The target is the nucleoid-associated protein SBA7_120042 from Acidobacteriota, or possibly one domain of it: MGGLNLQELMSQAKKQYEVLQKKMEQIVVEGSSGGGSVVVKMDGRKQVLSVKIEPEAVKGGDVEMLQDLVAAAINGAGRRVDEAMQSSVGGMLGGMGLPGM

The starting binder is a nanobody, numbered sequentially rather than by an antibody scheme: QVQLVESVGGLVQPGDSLRLSCAASGPTRRYVIWAWFRQVPGKEREFVSHILFYGKTNYADSVEGRFTISRDSAKRTVYLQMNTLAPEDTAAYYCAAGFPSDEDPRSPEAYDSWGQGTLVTVSS

Computed backbone of the complex, before any changes:
Amino acid sequence: MGGLNLQELMSQAKKQYEVLQKKMEQIVVEGSSGGGSVVVKMDGRKQVLSVKIEPEAVKGGDVEMLQDLVAAAINGAGRRVDEAMQSSVGGMLGGMGLPGM
Amino acid sequence: QVQLVESVGGLVQPGDSLRLSCAASGPTRRYVIWAWFRQVPGKEREFVSHILFYGKTNYADSVEGRFTISRDSAKRTVYLQMNTLAPEDTAAYYCAAGFPSDEDPRSPEAYDSWGQGTLVTVSS
Repeated sequence: MGGLNLQELMSQAKKQYEVLQKKMEQIVVEGSSGGGSVVVKMDGRKQVLSVKIEPEAVKGGDVEMLQDLVAAAINGAGRRVDEAMQSSVGGMLGGMGLPGM
Repeated sequence: QVQLVESVGGLVQPGDSLRLSCAASGPTRRYVIWAWFRQVPGKEREFVSHILFYGKTNYADSVEGRFTISRDSAKRTVYLQMNTLAPEDTAAYYCAAGFPSDEDPRSPEAYDSWGQGTLVTVSS
């Protein structure tokens, strides 16, 4: 097999996967909604790291509106993760030199 | 979809005041920000003011201190009180409503619904 056996190919794939996971954890983005009323931080694994809500946005007691704002901010952060991952992961996968690629 | 209708504008003299209103019909549960923009023919729509659902307001530098945005949620109406009008305030005024995610709320892209516009003319 061109100088590599199957176990060596799997070991190299595992190492590249671990590098990818570490890079994903280092990607941090923000999504917002309602002109900054809610701001969400998210990492490349799409873990929500924090939610910030303007205190004045809470005072009105409109729970349904606040829920919609939070959902919009989370979804916005998720889209920004996808964009960051496409540029970072695409470059990384291309640079890893996987067989058949 | 929200239907937005501005009040009739007018022809006024420099230094005069004018109050615009914008009445909404249809659902409002998705809108958290209301705004006024203005447009001179041949130019892009210019941000004038906006108000968030909890009452926070922002103004363009050119109108701050002269214009006041307010909202009556029970009447589903947004107002723009324009004081100390000058010829440079002559424009078509548009009300707008939106639920921006990451869009800049001073940009038209942040808004989903727009009124037809109303002309305000300040004589020179």

The target site combines nonpolar helical residues (A57, M65, L69), nearby acids (E56, E64, D68), a basic pair (R79, R80) and a glycine loop (G34, G35). The nanobody approaches it with all three binding loops, CDR1, CDR2 and CDR3. Every structure and outcome here is a computed prediction, not an experimental finding. Each step mutates the best design so far and is compared with it.

Problem: Binder L52, in CDR2, grazes target G34 and S37. What does L52W do?

Solution: It is predicted to be harmful, and the model cannot place the binder with confidence. Tryptophan may be too bulky beside the glycine loop.

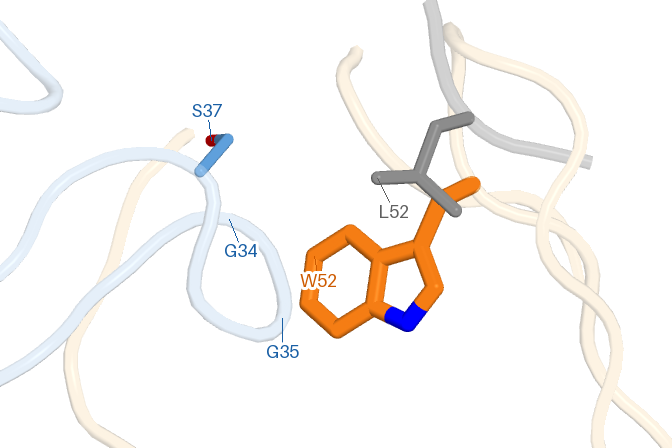
L52W near target G34, G35 and S37, with the old side chain gray, the new one orange and target residues blue. Dashes in these pictures mark polar contacts in a single prediction; some don't hold up in repeat predictions, and the text doesn't count them.

Problem: Neither binder R29 in CDR1 nor E103 in CDR3 keeps a contact with the target. How do R29S and E103L fare together?

Solution: Predicted affinity rises, and both are carried forward. S29 only brushes target M65, and L103 makes no lasting contact. CDR3 changes its grip, however: P100 replaces F99 against target D68 and L69, and S101 takes over P100's backbone hydrogen bond with target G34. The benefit may come from this rearrangement, but neither mutation can claim it alone.

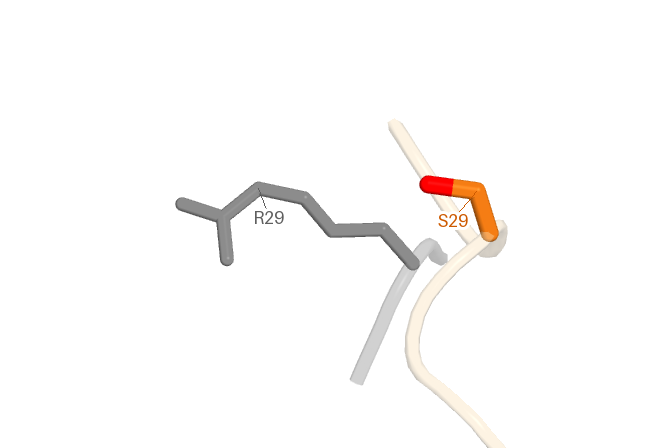
R29S, with the old binder laid onto the new pose and no target residue near enough to draw.

Problem: Binder P100 now rests on target D68 and L69, while S101 bonds to target G34, backbone to backbone. What follows from P100F with S101M?

Solution: The modelled interface deteriorates. M101 keeps the bond, but F100 lies against target D68 and A72, leaving L69. Binder D102 loses target G76 and gains a hydrogen bond from its backbone to target R80. Two larger side chains may displace the loop, though their effects cannot be separated.

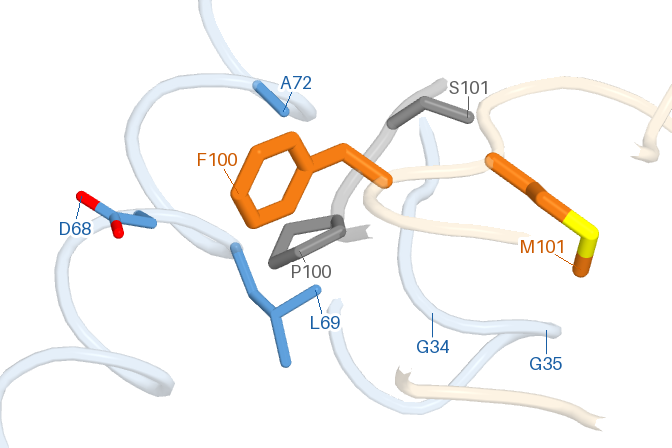
P100F and S101M among target G34, G35, D68, L69 and A72.

Problem: Binder S101 holds target G34 through its backbone. What happens with S101N alone?

Solution: The mutation is predicted to be harmless, and serine stays. Asparagine makes the same bond, as expected of another small polar residue when the main chain supplies the contact.

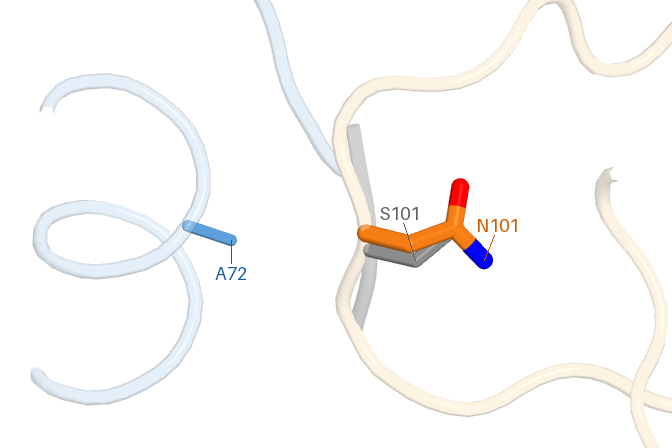
S101N beside target A72.

Problem: Binder Y54, in CDR2, lies against target E56 and A57. How does Y54K compare?

Solution: Predicted affinity falls sharply, and no reliable placement emerges. Lysine could in principle pair with the glutamate, but the ring's broad packing surface probably matters more.

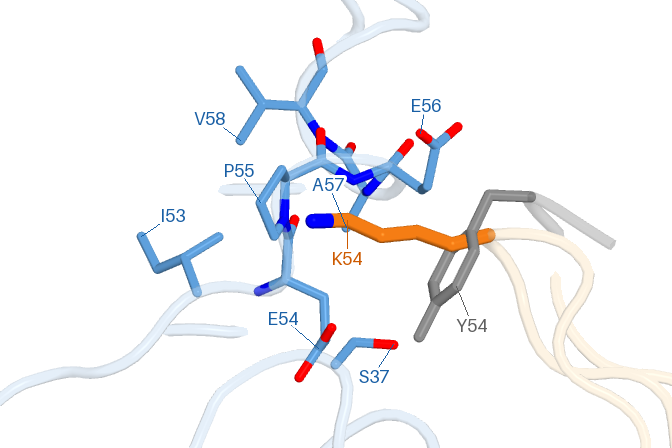
Y54K laid onto the earlier design's pose, with target S37 and the stretch from I53 to V58.

Problem: Binder D102, in CDR3, now sits against target G76 and forms a salt bridge with target R79. What is the effect of D102I?

Solution: It is predicted to destabilize the complex severely, leaving the binder's position uncertain. Isoleucine cannot pair with arginine, which suggests that the negative charge anchors this part of the loop.

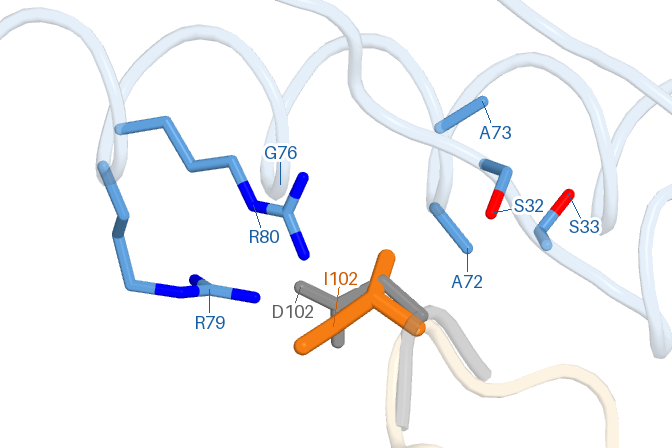
D102I near target S32, S33, G76, R79 and R80.

Problem: In the best design so far, binder L52 leans on target G35. What does L52F bring?

Solution: Predicted affinity decreases, even though F52 touches both target G34 and G35, and binder Y54 reaches target S37. The added contacts do not explain the decline. Taken with L52W, it suggests that aromatic bulk fits poorly here.

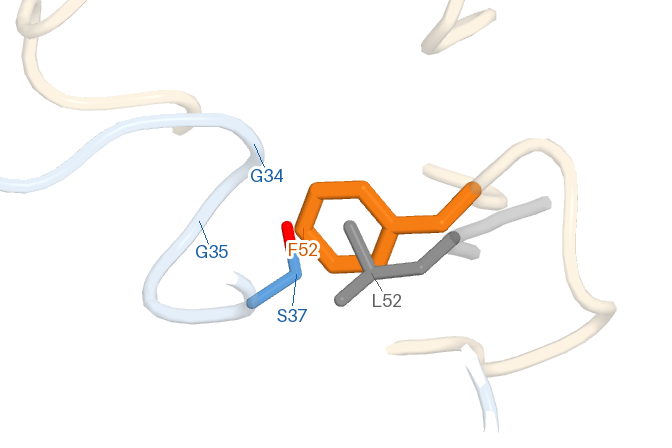
L52F with target G34, G35 and S37.

Problem: Binder Y54 covers target E56 and A57, and P100 covers target D68 and L69. How does Y54K combined with P100D turn out?

Solution: The pair is predicted to be very harmful, with no trustworthy arrangement of the complex. Aspartate might be repelled by target D68, but Y54K alone already causes a large loss, so the share of P100D is unknown.

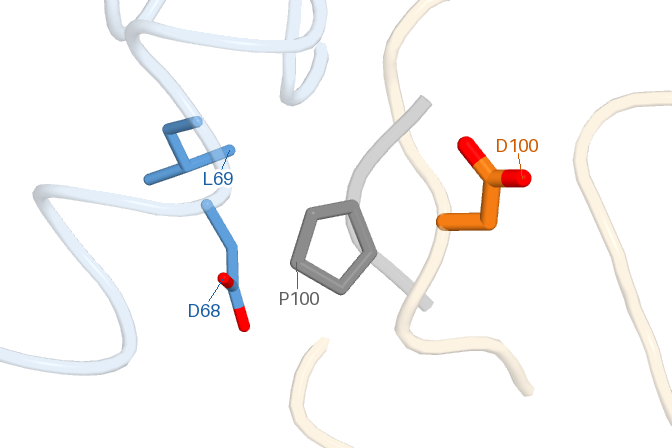
P100D laid onto the earlier design's pose, beside target D68 and L69.

Problem: Binder V32, in CDR1, nestles against target M65 and L69. What comes of V32A?

Solution: The modelled interface improves, and this becomes the best design so far. Alanine keeps target M65 and gives up L69. Binder F53 and P100 also press on this patch, so a smaller side chain may relieve crowding.

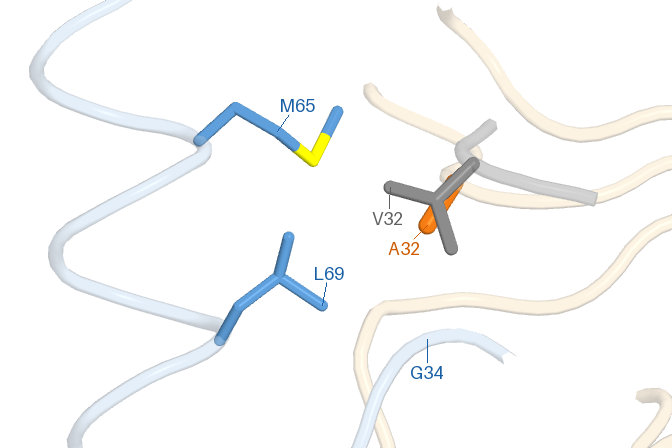
V32A near target G34, M65 and L69.

Problem: With A32 in place, binder S101 still shares a backbone hydrogen bond with target G34. What does S101N do in this setting?

Solution: Predicted affinity holds level, and the mutation is not kept. The bond persists, again suggesting that serine and asparagine serve equally well.

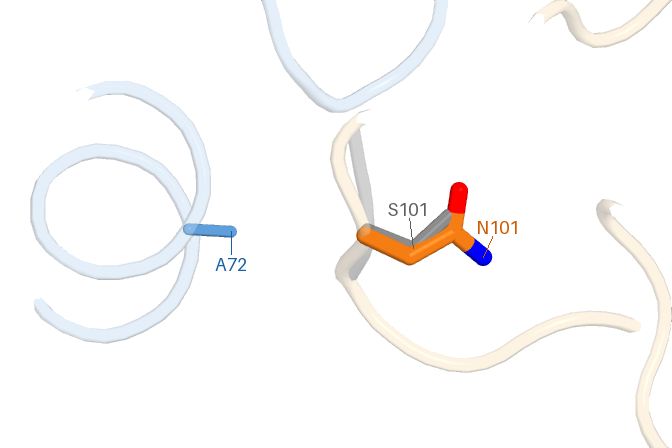
S101N in the A32 design, next to target A72.

Problem: Binder R106, in CDR3, has no regular partner on the target, while S101 bonds to target G34. What about S101N with R106Y?

Solution: The pair is predicted to be harmless, and neither is adopted. N101 retains the bond, and binder L52 picks up contact with target G35. Y106 does not engage the target, which probably explains why so different a side chain is tolerated.

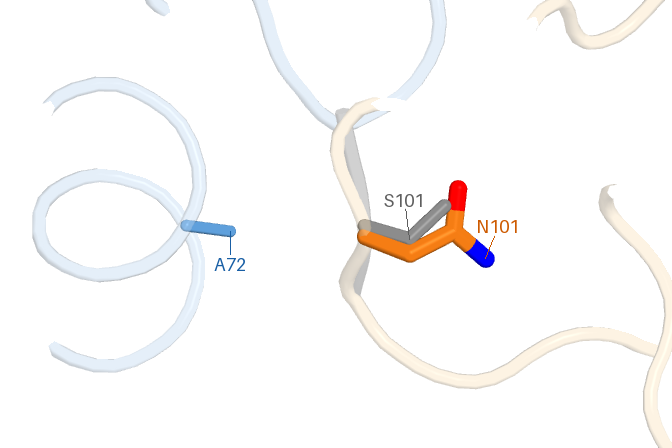
S101N from the variant that also carries R106Y, with target A72.

Problem: Binder D104, also in CDR3, makes no consistent target contact, unlike S101 with its bond to target G34. How do S101N and D104S fare?

Solution: The modelled interface is about as good as before, so the design stays as it is. The backbone bond survives and S104 finds no partner, so the lost charge appears to matter little.

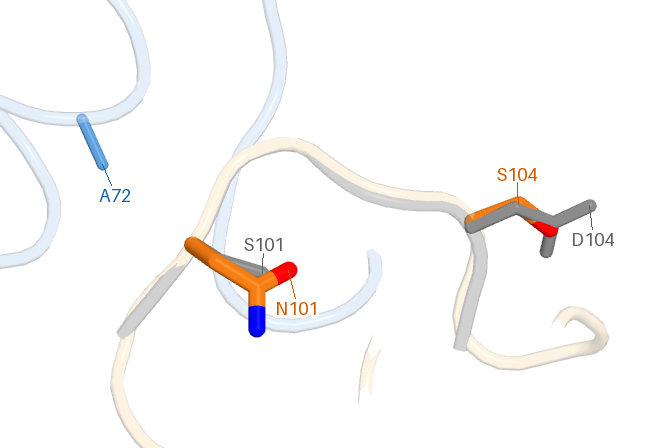
S101N and D104S, with target A72.

Problem: Binder D104 stays off the target. What does D104S do by itself?

Solution: Predicted affinity is essentially unchanged, and aspartate remains. Serine stays off the target too. Compared with step 6, this suggests that an acid's value depends on having a partner, as binder D102 does.

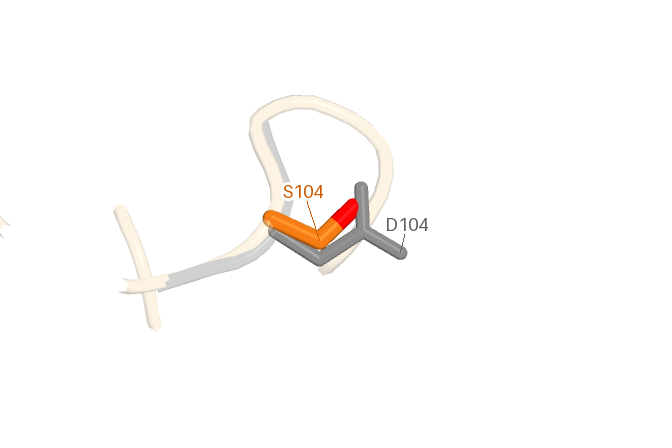
D104S, with no target residue close enough to show.

Problem: Binder F99 has had no stable target contact since CDR3 rearranged. What is the result of F99L?

Solution: It is predicted to be harmless and is not carried forward. L99 also stays clear of the target, while binder R30 stops packing against target E64. The ring seems dispensable in this arrangement.

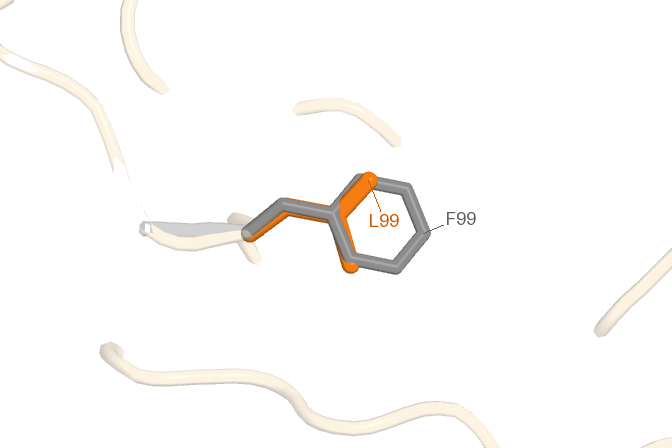
F99L, with no target residue within drawing range.

Problem: Binder Y54 presses against target E56 and A57. How does Y54Q perform?

Solution: Predicted affinity falls. Q54 keeps both neighbors and adds hydrogen bonds with target S37 and the backbone of target G35. Binder I33, L52 and F53 also gain contacts in that region, but A32 loses target M65 and P105 loses target G35. The binder seems to shift, and the new polar bonds apparently do not repay the loss of the ring.

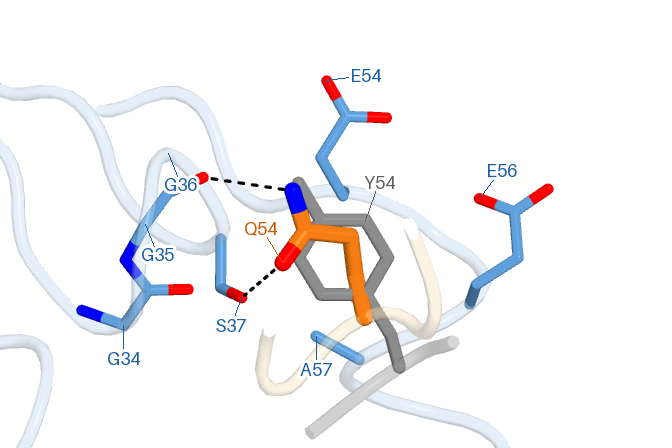
Y54Q, with the old binder laid onto the new pose, near target G34, G35, S37, E56 and A57.

Problem: Binder G98, at the base of CDR3, does not hold onto the target, while S101 bonds to target G34. What do G98M and S101N do together?

Solution: They are predicted to stabilize the complex, and both are kept. N101 preserves the bond and M98 makes no lasting target contact, yet binder I33 now meets target G34 and P100 extends to target M65. Since S101N alone is neutral, G98M is the likelier cause, perhaps by supporting the loop from within, though it is never tested alone.

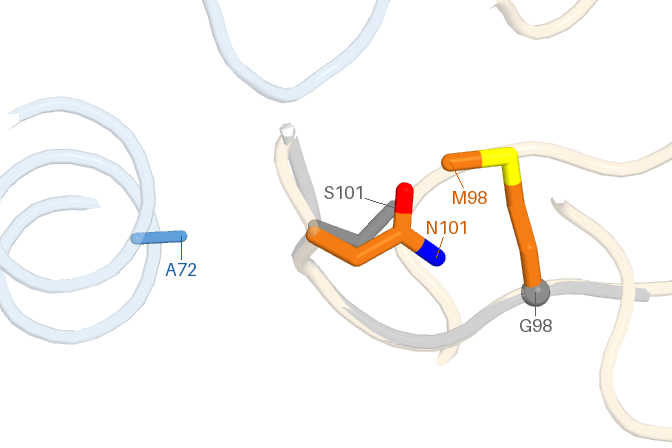
S101N and G98M, with target A72.

Problem: Binder P100 now spans target M65, D68 and L69. What happens with P100K?

Solution: The modelled interface deteriorates badly. K100 touches target D68 and forms a salt bridge with it, but abandons M65 and L69, and binder N101 loses its bond to target G34. Proline likely supplies both nonpolar packing and a rigid backbone that positions its neighbor, and an ion pair replaces neither.

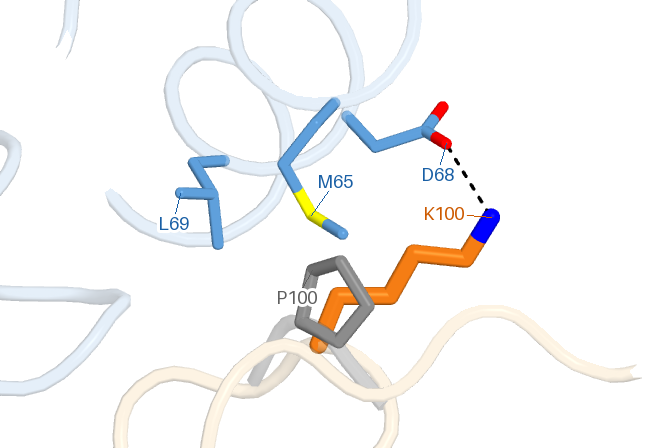
P100K against target M65, D68 and L69.

Problem: Binder N101 is linked to target G34 through its backbone. What is the effect of N101Y?

Solution: Predicted affinity decreases steeply. The bond remains, while binder R30 trades a salt bridge with target D62 for one with D68. These contacts hardly explain so large a drop, but a bulky ring may be hard to accommodate where serine and asparagine both fit.

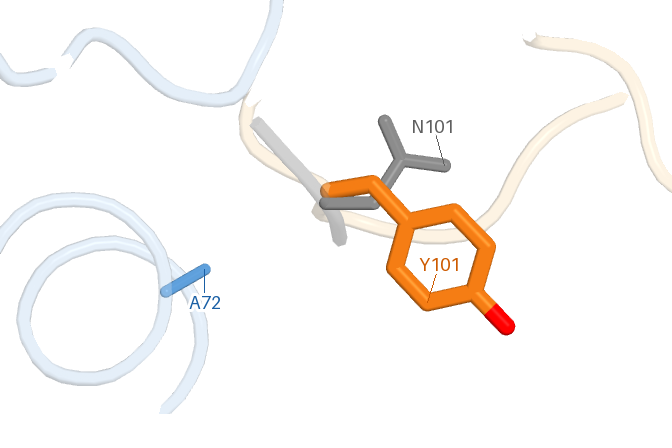
N101Y alongside target A72.

Problem: Binder A32 touches target M65, and P105 in CDR3 rests on target G35. How do A32I and P105S fare?

Solution: The pair is predicted to destabilize the complex strongly. I32 reaches both target M65 and L69, and binder Y54 gains a hydrogen bond to target S37, but S105 only skims target G35. Binder P100 loses target M65, and R30 loses its salt bridges with target D62 and E64. Renewed crowding at position 32 would fit step 9, although removing the proline may matter as much.

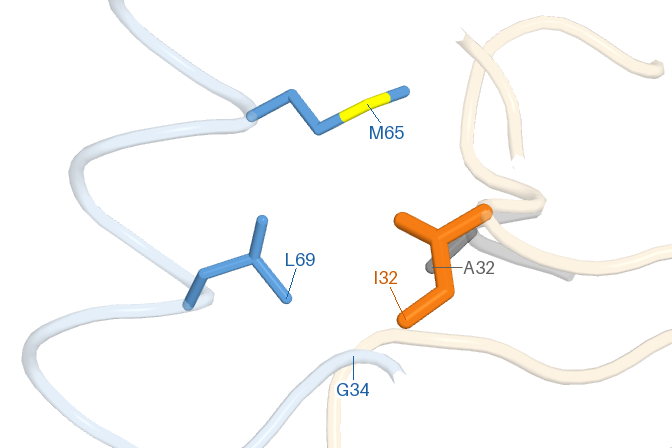
A32I near target G34, M65 and L69.

The best design overall comes from step 16 and carries R29S, V32A, G98M, S101N and E103L: QVQLVESVGGLVQPGDSLRLSCAASGPTSRYAIWAWFRQVPGKEREFVSHILFYGKTNYADSVEGRFTISRDSAKRTVYLQMNTLAPEDTAAYYCAAMFPNDLDPRSPEAYDSWGQGTLVTVSS

Its predicted affinity is far above that of the start, although confidence in the modelled interface is only moderate.

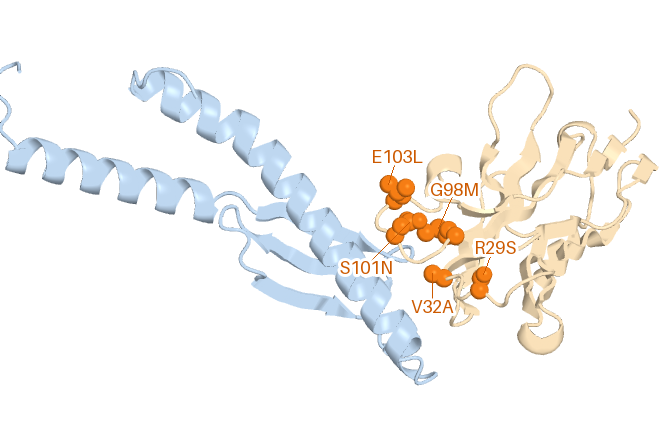
The final complex, with the target pale blue, the binder pale orange and side chains that differ from the start as orange spheres.

For this target, the predictions favor a close nonpolar fit over its M65 and L69, built from a small residue at binder position 32, F53 and a rigid P100. They favor tyrosine at binder position 54 against target E56 and A57, and an acid at 102 facing target R79. The target's glycine loop is met by binder I33, P105 and the backbone of a small polar residue at 101, while binder R30 pairs with target D62 and E64. The roles of binder R30, I33 and F53 rest on contacts alone, since none is mutated.

Binder positions 99, 104 and 106 tolerate the changes tried, and residues with little or no target contact, such as 29, 98 and 103, may help indirectly. The predictions argue against aromatic bulk at binder positions 52 and 101, lysine at 54 or 100, removing the charge at 102, and trading good packing for extra polar bonds.